The target was an ECF-like RNA polymerase sigma-70 protein from Rhodopirellula baltica, a member of the Planctomycetota. Its binding site was a mostly helical surface on which nonpolar patches lay among charged side chains, and the binder was an 80-residue minibinder.

Target sequence: MEKAINQDPSQDEFVRLLASHSSRLMSFIRIITMNRQDDAEEVFQRTCVILWQKYSQFDGENFLAWACRIARFEMLKHRDSQWRVKVFGDETIEYLSADAYLVAREVGDRRTALGTCLKKLDDADKELIKHRYYDGLSVKDIAEQLGRSSYAIYRELSRIHGLLSRCIERTLAEEI

Starting binder: MKEILKRFKKDFKEAKTSEEKMLVFLEAIQALLKEHKKAKKKGDKKALKELRKIKLTVLRIFLLSGDGLYPIFGPKLVEN

At the outset, the binder's second helix lay against target residues Met34, Phe88 and Tyr95. Its third helix ran past the target's Asp99, Val103 and Val107, and a loop and fourth helix reached the target's Arg111, Leu114 and Tyr133. All structures and binding outcomes described here were computed predictions, not measurements. Each mutant was made from, and compared with, the current lead, the best design up to that point.

The predicted binding outcome for K37R with K55V, relative to the starting design, was a wash, and neither edit was kept. Arg37, on the binder's second helix, preserved the salt bridge to target Glu91. On the third helix, Val55 still touched target Tyr95 and Asp99, but lacked the lysine's hydrogen bond to the Tyr95 backbone and its salt bridge to Asp99. Those polar links seemed dispensable, perhaps because binder Arg52 also paired with Asp99.

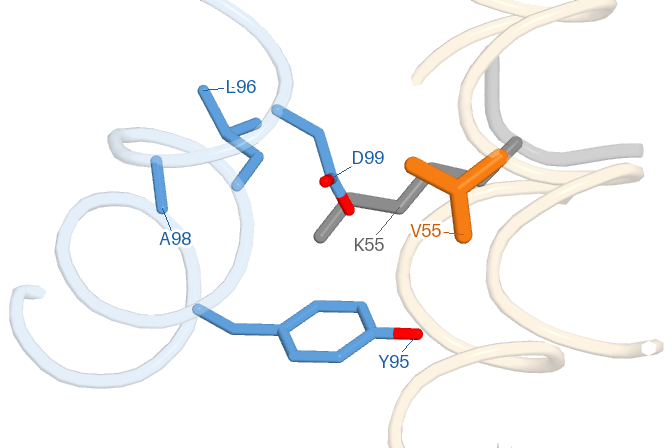
K55V beside target Tyr95 and Asp99, with the old side chain in gray, the new one in orange and target residues in blue. The close-ups each come from a single predicted structure, whose polar contacts are dashed; a bond that most other predictions lack is treated as absent in the text.

The mutant carrying Q30E, K49R, L69E and F73L looked like a better binder in the prediction and became the current lead. In the binder's loop, Leu69 had rested against target Leu114, Tyr133 and Tyr134. Glutamate gave up Tyr133 but added a salt bridge to target Arg111 and a hydrogen bond to Tyr134, suggesting that this patch rewarded a polar tip. Binder Leu73 kept a backbone hydrogen bond to target Arg110 and packed against it and Leu114. Binder positions 30 and 49 made little or no contact, although no edit was tested alone.

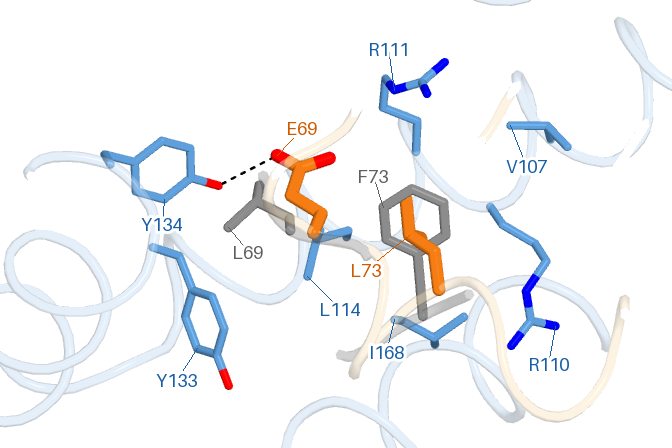
L69E and F73L among target Arg110, Arg111, Leu114 and Tyr134.

Owing to L63Q, G66T, G68L and E69Y, the modelled interaction was undermined, and the current lead stood. Binder Gln63 hydrogen-bonded to the backbone of target Ser27, but brought a polar amide beside the nonpolar Ile31 and Val107. Binder Tyr69 reached target Leu118 and Ile129 while forfeiting the glutamate's salt bridge and hydrogen bond. New packing by binder Thr66 on target Asn35, and by binder Leu68 on target Tyr133, apparently did not compensate.

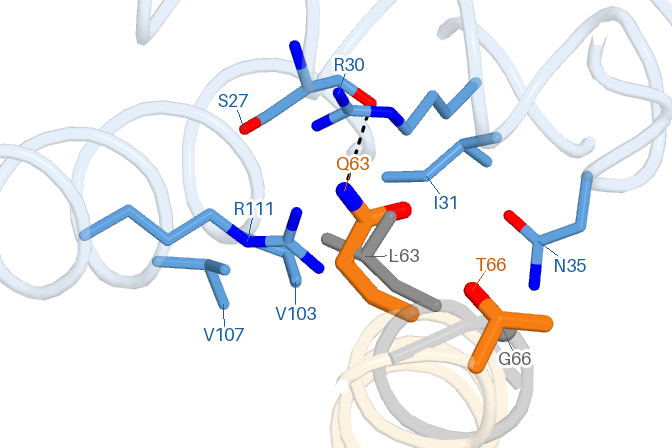
L63Q and G66T near target Ser27, Ile31, Asn35 and Val107.

With E30L, R60G and K76N in place, the binder was predicted to underperform the current lead by a wide margin. Arg60, on its third helix, had lain against target Val103 and formed a salt bridge with Glu106, whereas glycine scarcely reached Val103. Because binder positions 30 and 76 had only grazed the target, the missing arginine was the likeliest cause, possibly compounded by glycine's tendency to loosen a helix.

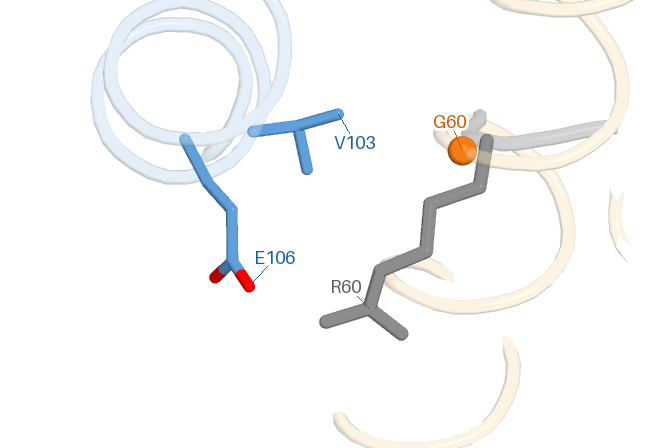
R60G opposite target Val103 and Glu106.

Against the target, the form bearing L73F and K76P was computed to perform worse than the current lead. The restored binder Phe73 still packed against target Arg110 and Leu114, but without the backbone hydrogen bond to Arg110. Binder Lys76 had merely brushed target Glu169, and proline made no lasting contact. Since phenylalanine had supported that hydrogen bond in the starting design, the proline may have disturbed the fourth helix.

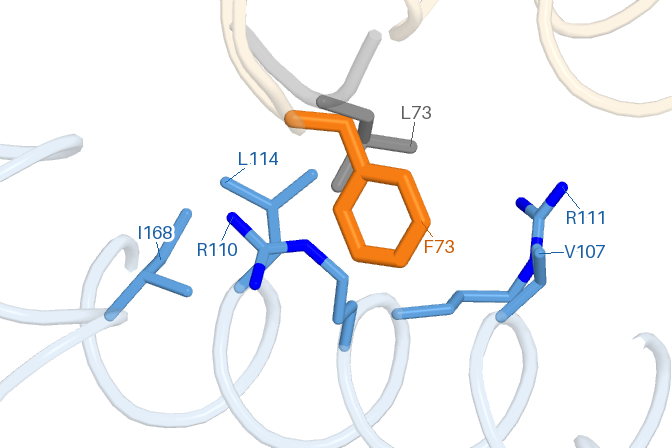
L73F beside target Arg110 and Leu114.

For R52G, R60M, L73V and L77F, the predicted outcome against the current lead was a large loss. Binder Gly52 lost hold of target Asp99, and binder Met60 lay along target Val103, Glu106 and Val107 with no charge to offer the glutamate. On the fourth helix, Val73 kept only its backbone hydrogen bond to target Arg110, and Phe77 lost the leucine's contact with that residue. Salt bridges and packing vanished together, so their costs could not be separated.

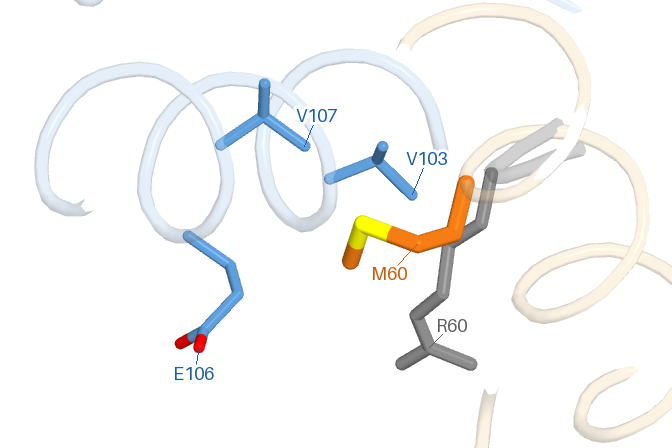
R60M alongside target Val103, Glu106 and Val107.

The mutant with L32A, K37R, F62Y and K76R looked, as modelled, like a far worse binder than the current lead. The contacts did not readily explain this. Binder Ala32 still touched target Tyr95, and binder Arg37 still paired with target Glu91. Binder Tyr62 retained the phenylalanine's contacts and added a hydrogen bond to the backbone of target Met34, while binder Arg76 gained one to target Ser165. Some packing on target Val87 and Leu96 was lost elsewhere.

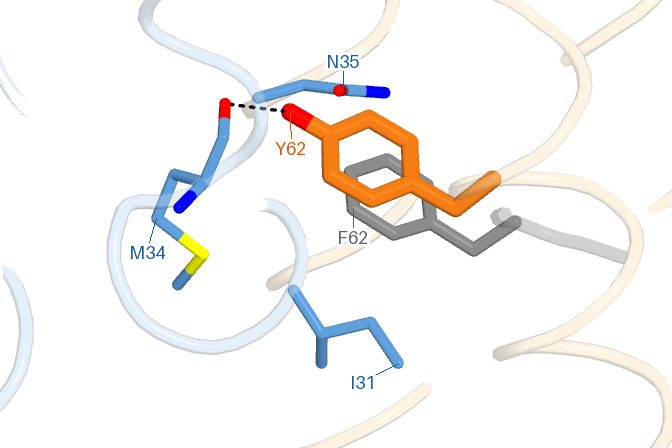
F62Y next to target Ile31, Met34 and Asn35.

Through G66L and D67F, the predicted interaction was reinforced, and this mutant became the current lead. At the end of the binder's third helix, Gly66 had hardly reached target Asn35, whereas leucine packed against both Arg30 and Asn35. In the adjoining loop, binder Phe67 exchanged the aspartate's salt bridge with target Arg111 for packing on Val107 and Arg111. An arginine offers a hydrocarbon stem and a flat face as well as a charge, and covering such surfaces may have been worth more than the ion pair.

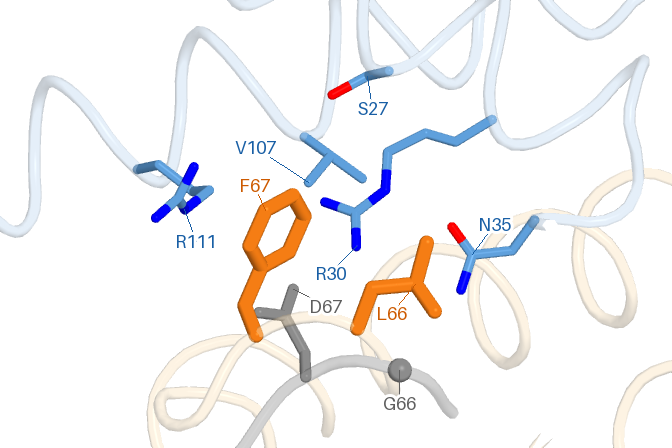
G66L and D67F among target Arg30, Asn35, Val107 and Arg111.

Once L66S and F67D were in place, the binder was expected to fall short of the current lead. Binder Ser66 hydrogen-bonded to target Asn35 but no longer covered Arg30, and binder Asp67 regained the salt bridge to target Arg111 while leaving Val107. The result supported the inference that this corner favored bulky nonpolar side chains over small polar ones.

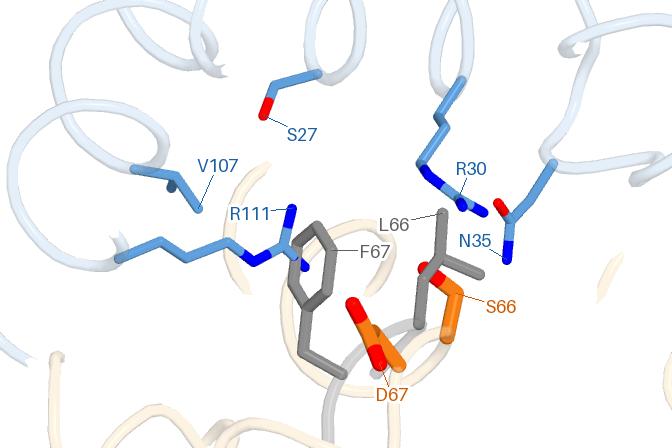
L66S and F67D near target Arg30, Asn35, Val107 and Arg111.

The I29L, H36F and F67D form performed worse against the target than the current lead in the prediction. On the binder's second helix, Leu29 kept target Leu96 but lost Tyr95, which binder Phe36 touched as the histidine had. Binder Asp67 paired with both Arg30 and Arg111 of the target, yet again surrendered the ring's packing. That loss was a plausible contributor, though the helix edits may have shared the cost.

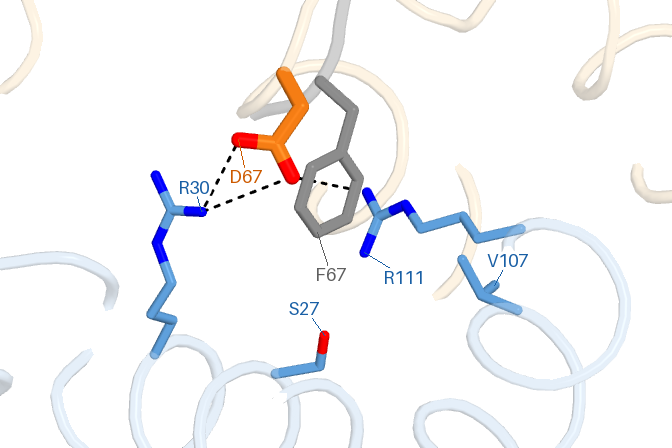
F67D beside target Arg30, Val107 and Arg111.

With the current lead as the point of comparison, the computed outcome for R60L and L73D was a heavy loss. Binder Leu60 kept contact with target Val103 but could not form the salt bridge to Glu106. Binder Leu73 had nestled against target Arg110, Arg111 and Leu114, whereas aspartate only skimmed Tyr134, and the binder shifted on the target. Despite the nearby positive charges, position 73 seemed to need a nonpolar side chain.

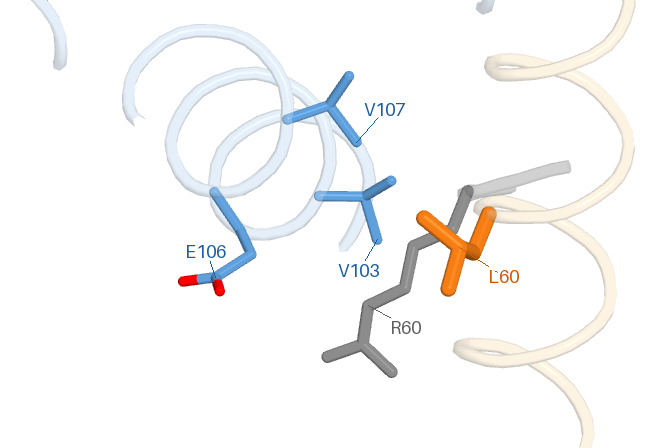
R60L opposite target Val103, Glu106 and Val107.

The M22A, L23E and L26Y mutant looked like a better predicted binder than the current lead and replaced it. On the binder's second helix, Leu26 had touched target Met34 and Phe88, and the larger tyrosine extended that contact to Lys86 and Val87. Binder Ala22 largely withdrew from target Met34 and Arg36, and binder Glu23 only approached target Lys86, but the unchanged binder Glu27 gained a salt bridge to that lysine. Fuller coverage of this target loop probably helped, although the edits were not separated.

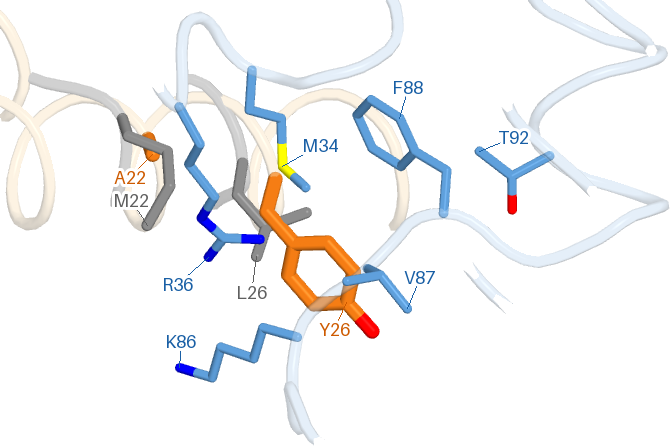
L26Y and M22A beside target Met34, Arg36, Lys86, Val87 and Phe88.

L33V and K55G left the modelled strength of the interaction essentially undisturbed, and the current lead was retained. Binder Val33 kept the leucine's contacts with target Thr92 and Tyr95 but lost Glu91. Binder Gly55 gave up all the lysine's contacts with target Tyr95 and Asp99. As with the earlier valine, a well-connected lysine appeared to contribute little.

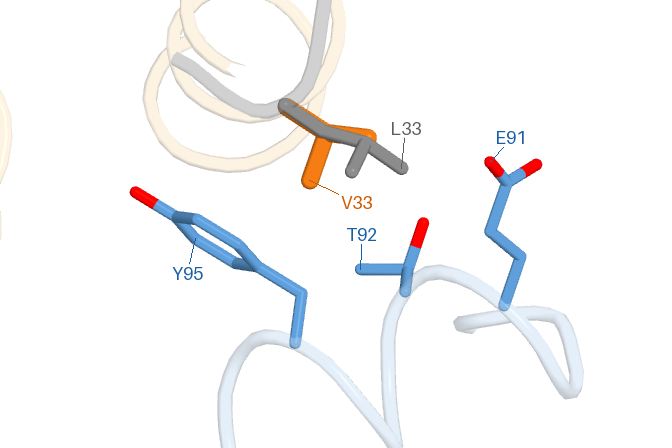
L33V near target Glu91, Thr92 and Tyr95.

With E30M and L63Y installed, the binder was predicted to trail the current lead badly. Binder Glu30 had by then formed a hydrogen bond to target Thr92, which methionine lost. Binder Tyr63 kept the leucine's contacts with target Ser27, Ile31, Val103 and Val107, added Ala104 and hydrogen-bonded to Ser27. However, binder Leu59 and Phe67 each lost some packing, suggesting that the ring crowded a space that had suited leucine.

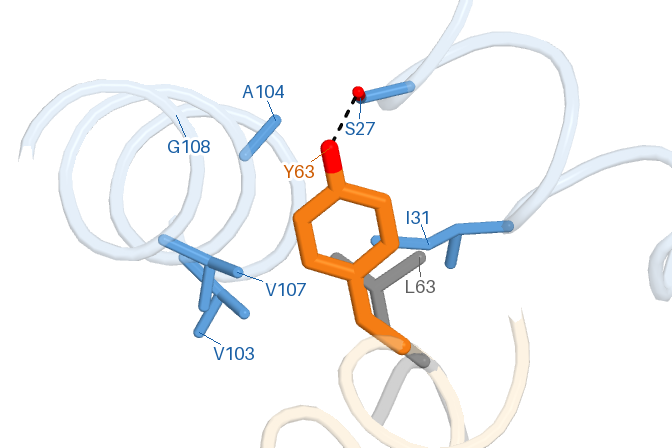
L63Y among target Ser27, Ile31, Val103, Ala104 and Val107.

Against the target, the Y26M, H36V and L66G form was predicted to perform far worse than the current lead. Binder Met26 touched the same target residues as the tyrosine, but the neighboring salt bridge from binder Glu27 to target Lys86 disappeared. Binder Val36 still met target Tyr95, while binder Gly66 relinquished the packing on target Arg30 and Asn35. Removing the ring and the leucine probably undid parts of earlier gains.

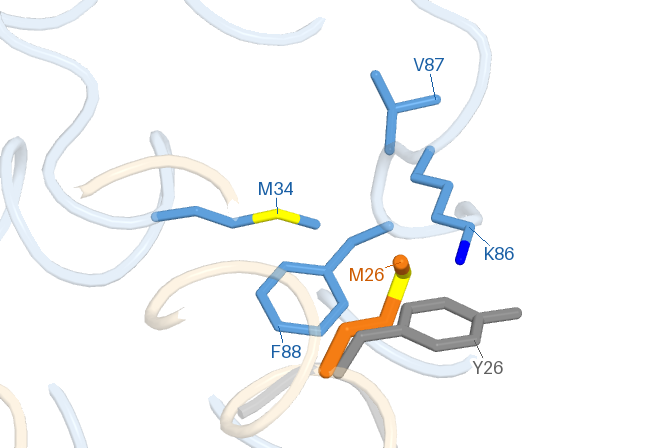
Y26M against target Met34, Lys86, Val87 and Phe88.

The predicted result of K37R, L59A, F62I and E69H was a large loss relative to the current lead. Binder Ala59 kept target Val103 but lost Leu96 and Asp99, and binder Ile62 all but abandoned the phenylalanine's seat on target Ile31, Met34 and Asn35. Binder His69 preserved the hydrogen bond to target Tyr134 without the salt bridge to Arg111. Since binder Arg37 again held target Glu91, thinner packing along the third helix and the lost charge were the likelier causes.

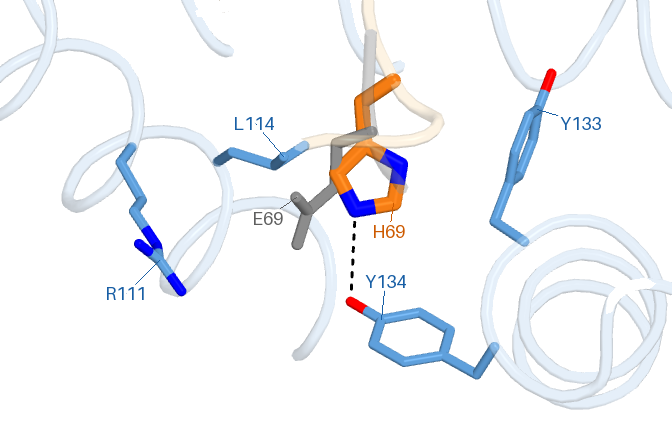
E69H near target Arg111, Leu114, Tyr133 and Tyr134.

The best design overall combined Q30E, K49R, L69E and F73L with G66L and D67F, and with M22A, L23E and L26Y. It was predicted to bind far better than the starting design, and its interface was modelled with confidence.

Final binder: MKEILKRFKKDFKEAKTSEEKAEVFYEAIEALLKEHKKAKKKGDKKALRELRKIKLTVLRIFLLSLFGEYPILGPKLVEN

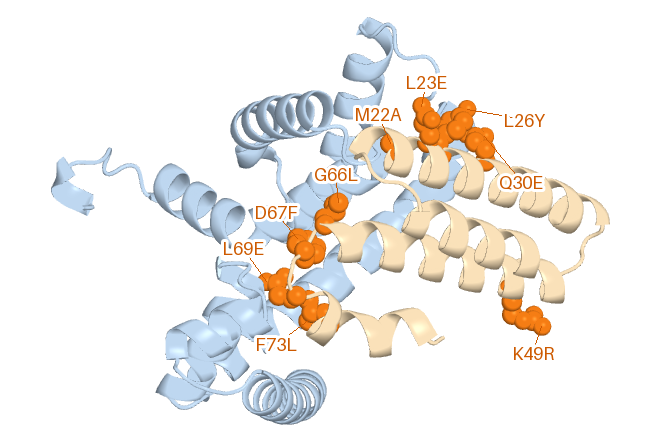
The final complex, with the target in pale blue, the binder in pale orange and side chains that differ from the start as orange spheres.

Although edits always came in groups, the predictions as a whole favored a nonpolar binder face edged with matched charges. At its center, binder Leu59, Phe62 and Leu63 covered the target surface formed by Ile31, Met34, Leu96, Val103 and Val107. The favored binders extended this face with tyrosine at 26 against the target's Lys86 to Phe88 loop, leucine at 66, phenylalanine at 67, and leucine at 73 beside target Leu114. They also carried arginine at 60 for target Glu106, and glutamate at 69 for target Arg111 and Tyr134. Binder positions 33 and 55 tolerated smaller side chains. The predictions disfavored mutants that removed the charge at 60 or 69, trimmed 59 and 62, put a polar or bulkier residue at 63, or placed glycine or serine at 66 or aspartate at 67 or 73, even when new hydrogen bonds or salt bridges appeared in return.